# An antibody Fv against a bacterial DUF1653 domain-containing protein

The surface this Fv covered on its target, a bacterial DUF1653 domain-containing protein, was made of strands, their connecting loops and a little helix, with aromatic and aliphatic side chains lying among charges of both signs. All structures and changes in binding described here were computed, and none was measured.

Target sequence: MSMKTGLYRHYKGKDYFVFQIAHHSETHEPLVVYRCLYGDYSWWVRPMDMFTESVELAGESIARFRFVRELDEQEIRQYAAPAVGDGALE

Starting Fv: VH: EVQLVQSGAEVKKPGESLKISCKGSGYTFTSYAIGWVRQMPGKGLEWMGIINPGSGGTRYSPSFQGQVTISADKSITTAYLQWSSLKASDTAMYYCARPLGKFGTGIFGLWGQGTLVTVSS VL: DIVMTQTPLSSPVTLGQPASISCRSSQSLETLQPDGHLSWLQQRPGQPPRLLIYEDVLRFSGVPDRFSGSGAGTDFTLKISRVEAEDVGVYYCMQNKEFPLTFGGGTKVEIK

Predicted starting complex, target first:
Amino acid sequence: MSMKTGLYRHYKGKDYFVFQIAHHSETHEPLVVYRCLYGDYSWWVRPMDMFTESVELAGESIARFRFVRELDEQEIRQYAAPAVGDGALE
Amino acid sequence: EVQLVQSGAEVKKPGESLKISCKGSGYTFTSYAIGWVRQMPGKGLEWMGIINPGSGGTRYSPSFQGQVTISADKSITTAYLQWSSLKASDTAMYYCARPLGKFGTGIFGLWGQGTLVTVSS
Amino acid sequence: DIVMTQTPLSSPVTLGQPASISCRSSQSLETLQPDGHLSWLQQRPGQPPRLLIYEDVLRFSGVPDRFSGSGAGTDFTLKISRVEAEDVGVYYCMQNKEFPLTFGGGTKVEIK
Repeated sequence: MSMKTGLYRHYKGKDYFVFQIAHHSETHEPLVVYRCLYGDYSWWVRPMDMFTESVELAGESIARFRFVRELDEQEIRQYAAPAVGDGALE
Repeated sequence: EVQLVQSGAEVKKPGESLKISCKGSGYTFTSYAIGWVRQMPGKGLEWMGIINPGSGGTRYSPSFQGQVTISADKSITTAYLQWSSLKASDTAMYYCARPLGKFGTGIFGLWGQGTLVTVSS
Repeated sequence: DIVMTQTPLSSPVTLGQPASISCRSSQSLETLQPDGHLSWLQQRPGQPPRLLIYEDVLRFSGVPDRFSGSGAGTDFTLKISRVEAEDVGVYYCMQNKEFPLTFGGGTKVEIK
């Protein structure tokens, strides 16, 4: 199962940048490397099966993170840039 | 079958030591934390602490820091809760619980059946 | 420590009628990690706790659809759309935003 990188929307409505799929050095489990597109623009990691799972909300099975779209190279460069000042991206 | 099975009920006197157990089965024991929860008779739930069986790392509620020891033996997939000197106020039901996800610490989807500890003079 | 306050303390309900339980936290349970941090547990008489709702609003596997969670920030609600005899017990909210993990004081649901 492959997973696209790009823009995702969490079931709570916030957007995230999925940068890469990494692998745990000992278990080799695939891990999603992603970043908040709000607040302090912090980076996070979680298992791919958890990131891509469906959850039950209001009686419906929905994606935990819904794929929105791929990003072009310029957008990737922008969203991967180090945060500056009060959490703003360059 | 994924389950947590706790050791049986205990009746003790103040000052005695005790070690109760929680055996995990049906899953990779070292991939999930084990938490301990106290429920005094007729009262609510209190989180006591948690252990990562893979690393052995522990975290305690400030209310229980220094009062109990949480440990695990990954070779027999068992977590432990231990007192060096019981008090009558330790009379309670004790539950172990496991989080839903690896790396998770606090969404307890799997619960043991409980171990009743009675401490009376 | 985050204090979790539940109301009401006791909720006597006629069979087949709805029940609503409130949980309020002393600070926002939101973080930059997007998942919610509020769980609802059920404890039937003589039984261990059982997970009903997690991440504020998600229903756990095997939980009947008459149970629903709502809310965000500091205010959360568990609803039972039609109370059945098996729903008698004590309901707890619990936060996992930060250590120590803390529970609400519990709400007893009973048939009147």

HC and LC mark the binder's heavy and light chains, which are numbered sequentially rather than by an antibody scheme. Each design was built on the current lead and compared with it, beginning with the starting Fv.

## CDR-L2 and the salt bridges

The replacement LC E55W was predicted to destabilize the complex severely. In CDR-L2, the glutamate had formed a salt bridge with target R64 and a hydrogen bond with target Y11. The tryptophan variant could not be placed reliably on the target, plausibly because a bulky, neutral ring left the arginine without one of its acidic partners.

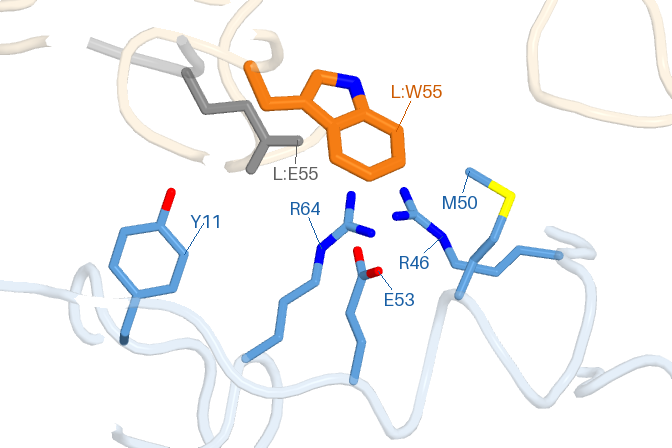
LC E55W near target Y11, E53 and R64, with the old side chain in gray, the new one in orange and target residues in blue. These views use one predicted model apiece and draw its polar contacts as dashes; a bond that most other predictions lack is treated as absent in the text.

For LC V57Y versus the current lead, the predicted advantage went to the lead. Valine had rested against target L57, and tyrosine reached target Y11 and K12 as well. However, HC K102 lost its salt bridge to target E29, and LC R59 its packing against target E56. The larger ring may have gained local contact by shifting the rest of the interface.

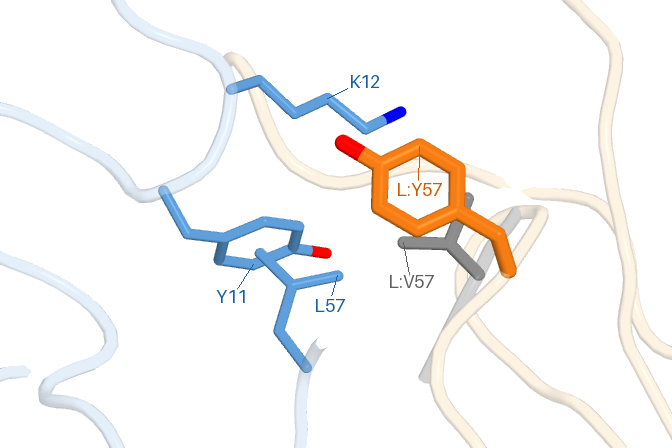
LC V57Y beside target Y11, K12 and L57.

With HC K102R and LC E55I introduced together, predicted affinity fell sharply. The CDR-H3 lysine had paired with target E29 and the glutamate with target R64, but no dependable binding mode emerged for the variant. Arginine kept its position's charge while isoleucine did not, making LC E55I the likelier cause, though neither was tested alone.

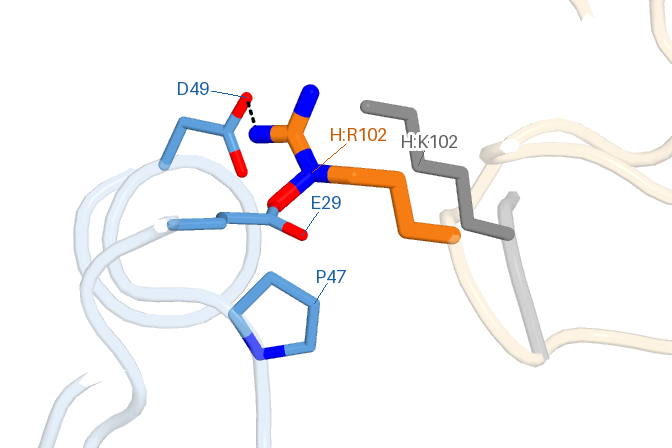
HC K102R with target E29, P47 and D49.

## The light-chain loops

LC L32I was classed as affinity-enhancing in the prediction and became the current lead. This CDR-L1 residue kept its backbone hydrogen bond to target Y38 and its contact with D40 and W44, and now also lay against Y38 and G39. Elsewhere, HC K102 settled against target E29, HC F103 reached target L31, and LC P34 gained a backbone hydrogen bond to target K12, while LC E55 lost its bond to target Y11. Branching closer to the backbone may have seated the loop better.

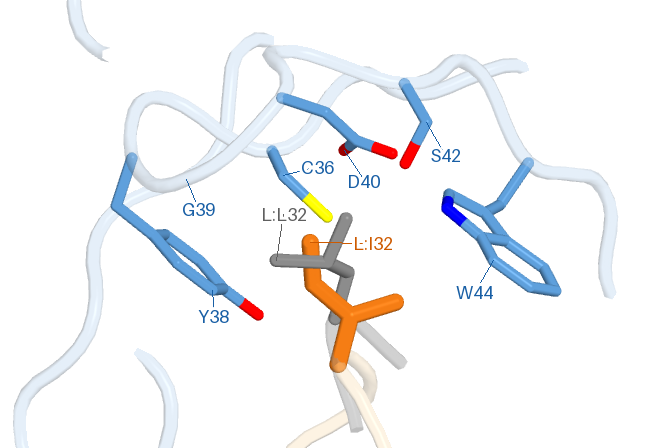
LC L32I among target Y38, G39, D40 and W44.

With LC E55R, the modelled complex seemed far more loosely bound. The glutamate had still been paired with target R64, and the variant had no trustworthy placement. Charge repulsion was possible, but the feature shared with the tryptophan and isoleucine designs was loss of the carboxylate.

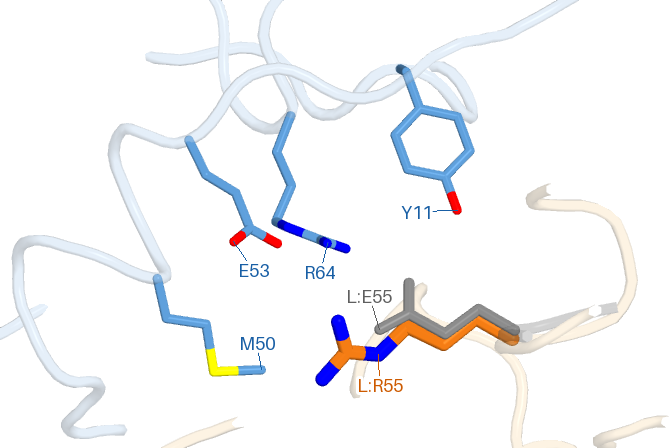
LC E55R near target Y11, M50, E53 and R64.

LC G36K was computed to destabilize the complex strongly. The CDR-L1 glycine had only grazed target K12, and the lysine variant gave no reliable structure to inspect. A long positive side chain beside another lysine could have been unfavorable, or the loop may have needed glycine's backbone freedom.

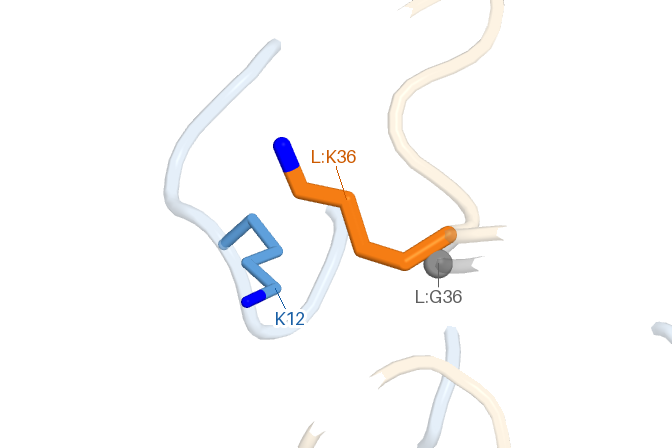
LC G36K next to target K12.

Between the double replacement LC L58W with LC R59Y and the current lead, the prediction favored the lead by a wide margin. Leucine had nestled among target Y11, V55 and L57. Arginine had held target E56 through a salt bridge, packing and a hydrogen bond between the backbones. The variant's position on the target was uncertain, and crowding, lost charge or both could have been responsible.

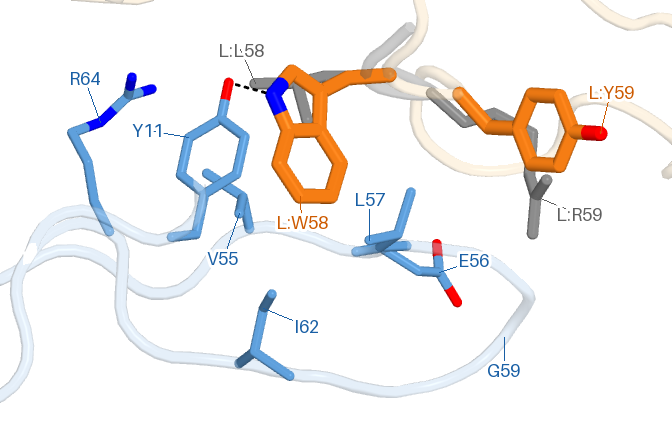
LC L58W and LC R59Y with target Y11, V55, E56 and L57.

## CDR-H3 and the neighboring light-chain surface

Once HC L100K and LC Q33L were introduced, predicted affinity rose, and both were carried forward. The CDR-H3 leucine had made no consistent contact, whereas lysine formed a salt bridge with target E53, despite lying near the positive R64. In CDR-L1, glutamine had hydrogen-bonded to target Y34 and R46 and leaned on Y34 and W44; leucine retained only the W44 contact. LC P34 also gained packing against target K12. The new charge pair and a nonpolar neighbor for the tryptophan were both reasonable explanations, but could not be separated.

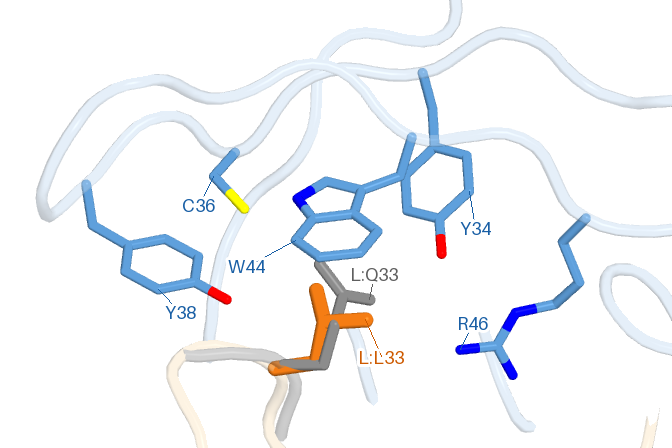
LC Q33L beside target Y34, W44 and R46.

The framework replacement LC Y54L came out as roughly affinity-preserving in the prediction, so the lead stayed as it was. Tyrosine had only brushed target E53, V55 and R64, and leucine made no lasting contact. The ring apparently contributed little.

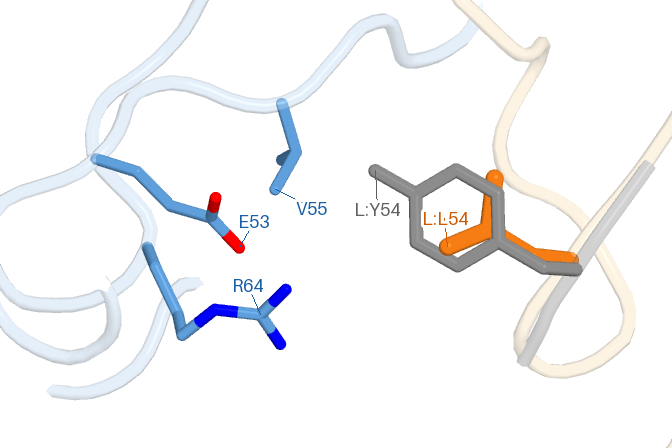
LC Y54L near target E53, V55 and R64.

With HC K100H and LC I32P, the modelled complex seemed more loosely bound. Histidine, shorter than lysine and mostly neutral, hardly reached target E53, and the salt bridge disappeared. Proline kept the backbone hydrogen bond to target Y38 but lost isoleucine's contact with W44. Either loss could have accounted for the decline.

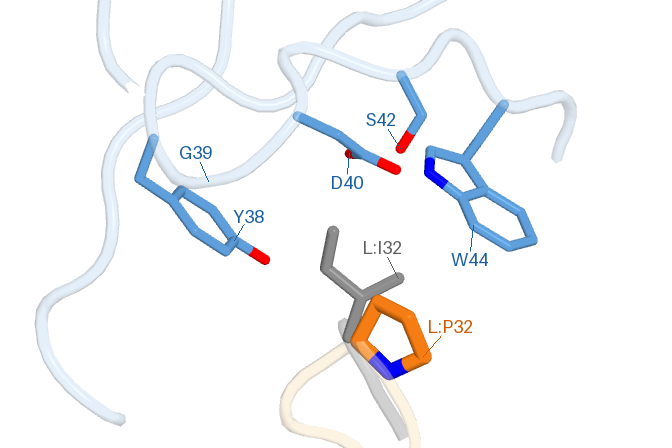
LC I32P with target Y38, D40 and W44.

LC V57S left the predicted stability of the complex about unchanged and was not adopted. Serine kept only faint contact with target E56 and L57, where valine had packed against L57. Taken with the tyrosine design, this suggested that the position tolerated a smaller side chain more readily than a larger one.

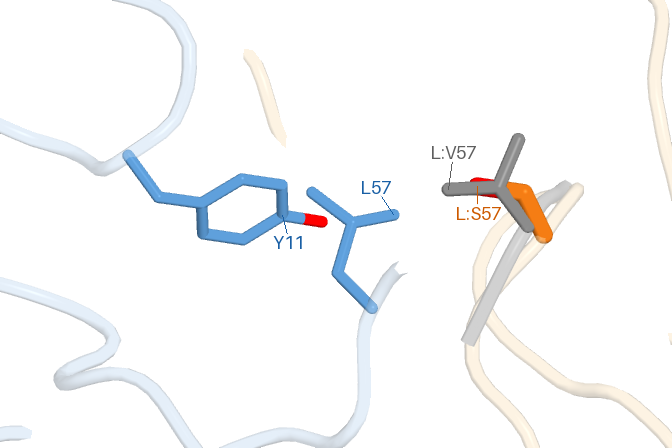
LC V57S beside target Y11 and L57.

## Packing and hydrogen bonds across the CDRs

When HC F103W with LC L58K was set against the current lead, the lead had a large predicted advantage. Phenylalanine had fitted against target H24, L31 and P47, and leucine against target Y11, V55 and L57. No convincing bound arrangement was found for the variant. A larger ring in one patch or a charge in the other, largely nonpolar one might have disrupted the fit.

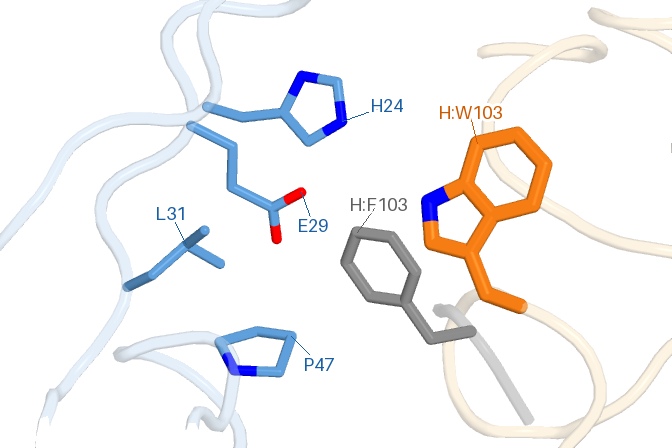
HC F103W, overlaid on the earlier design's pose, with target H24, E29, L31 and P47.

With HC F103M and LC D35G in place, computed affinity dropped steeply. Methionine still touched target P47 but no longer H24 or L31. The aspartate had hydrogen-bonded to target H10 and formed salt bridges with R46 and R64, whereas glycine merely skimmed H10, Y11 and K12. Contacts gained elsewhere, including LC E55 with target Y11 and LC D56 with target K12, evidently did not compensate. Losing the aspartate's network looked costly, although the reduced packing could also have mattered.

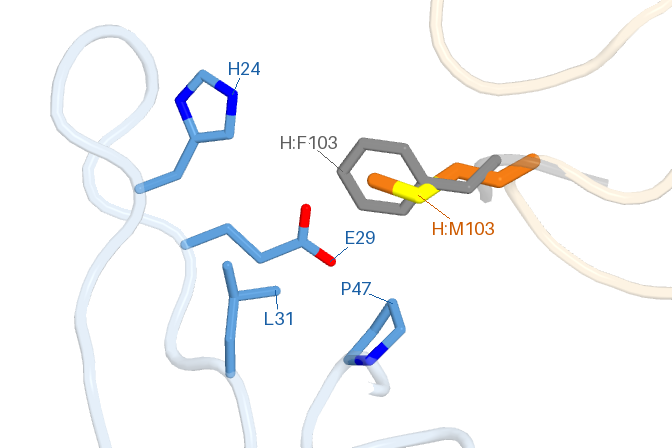
HC F103M among target H24, E29, L31 and P47.

HC G101Y was predicted to be affinity-enhancing and became the current lead. Glycine had scarcely contacted target M50. Tyrosine lay against M50 and E53 and hydrogen-bonded to E53 and R64, and HC K100 no longer sat close to target R64. The ring probably filled unused space while its hydroxyl, able to donate and accept hydrogen bonds, suited the oppositely charged neighbors.

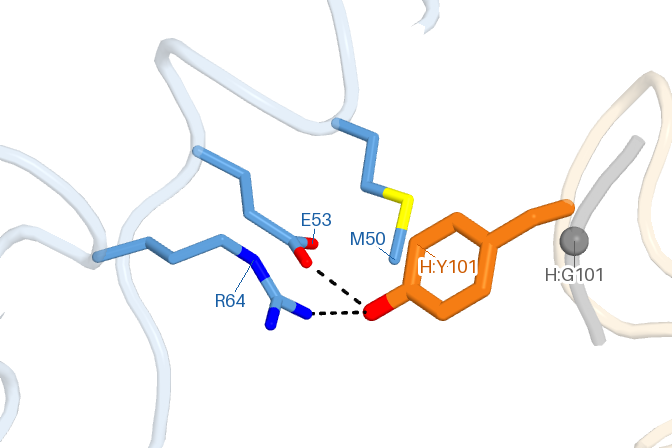
HC G101Y with target M50, E53 and R64.

With LC P34Q, the modelled complex seemed about as tightly bound, and proline was retained. Both residues contacted target H10 and K12 and made a backbone hydrogen bond to K12. Glutamine traded contact with target Y16 for K14 and added hydrogen bonds to the backbone of K12 and K14. LC D56 gained a salt bridge to target K12, while LC I32 lost contact with target D40. The gains may have been offset by the lost packing and a more flexible loop.

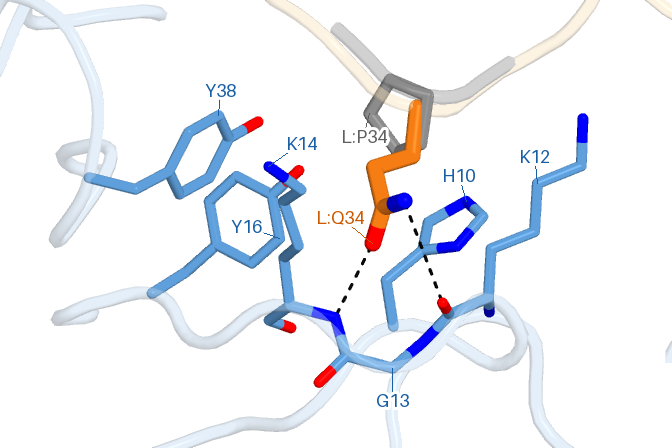
LC P34Q near target H10, K12, K14 and Y16.

## The interface as a whole

The best design overall carried LC L32I, LC Q33L, HC L100K and HC G101Y. It was predicted to bind far better than the starting Fv, and its interface was modelled with confidence.

Its sequence: VH: EVQLVQSGAEVKKPGESLKISCKGSGYTFTSYAIGWVRQMPGKGLEWMGIINPGSGGTRYSPSFQGQVTISADKSITTAYLQWSSLKASDTAMYYCARPKYKFGTGIFGLWGQGTLVTVSS VL: DIVMTQTPLSSPVTLGQPASISCRSSQSLETILPDGHLSWLQQRPGQPPRLLIYEDVLRFSGVPDRFSGSGAGTDFTLKISRVEAEDVGVYYCMQNKEFPLTFGGGTKVEIK

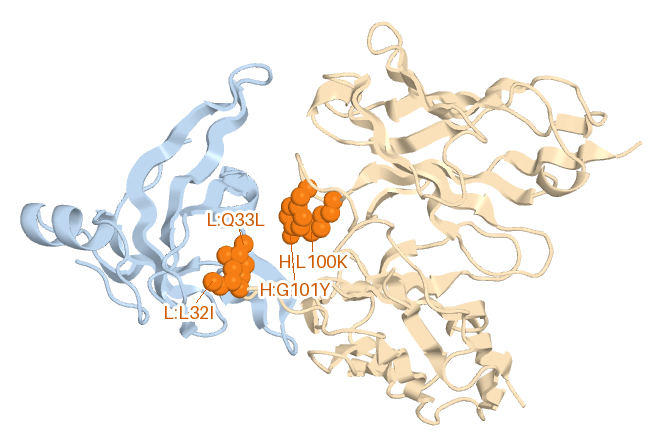
The whole final complex, with the target in pale blue, the binder in pale orange and side chains that differ from the start as orange spheres.

The predictions favored a binder that matched the target's charges: acids at LC 35 and LC 55 facing target R46 and R64, and basic residues at HC 100, HC 102 and LC 59 facing target E53, E29 and E56, respectively. The evidence was most direct for LC E55, since the others changed only in paired replacements.

For packing, they favored isoleucine at LC 32 against target W44 and tyrosine at HC 101 against target M50 and E53, each supported by a single replacement. Leucines at LC 33 and LC 58 and phenylalanine at HC 103 covered further nonpolar patches, with support only from pairs. LC Y54L, LC V57S and LC P34Q were tolerated without clear benefit.

The predictions argued against removing the acid at LC 55, replacing the glycine at LC 36 with lysine, or putting large aromatic side chains into CDR-L2. Added bulk was favored at HC 101, where it made new contacts and left the existing salt bridges intact.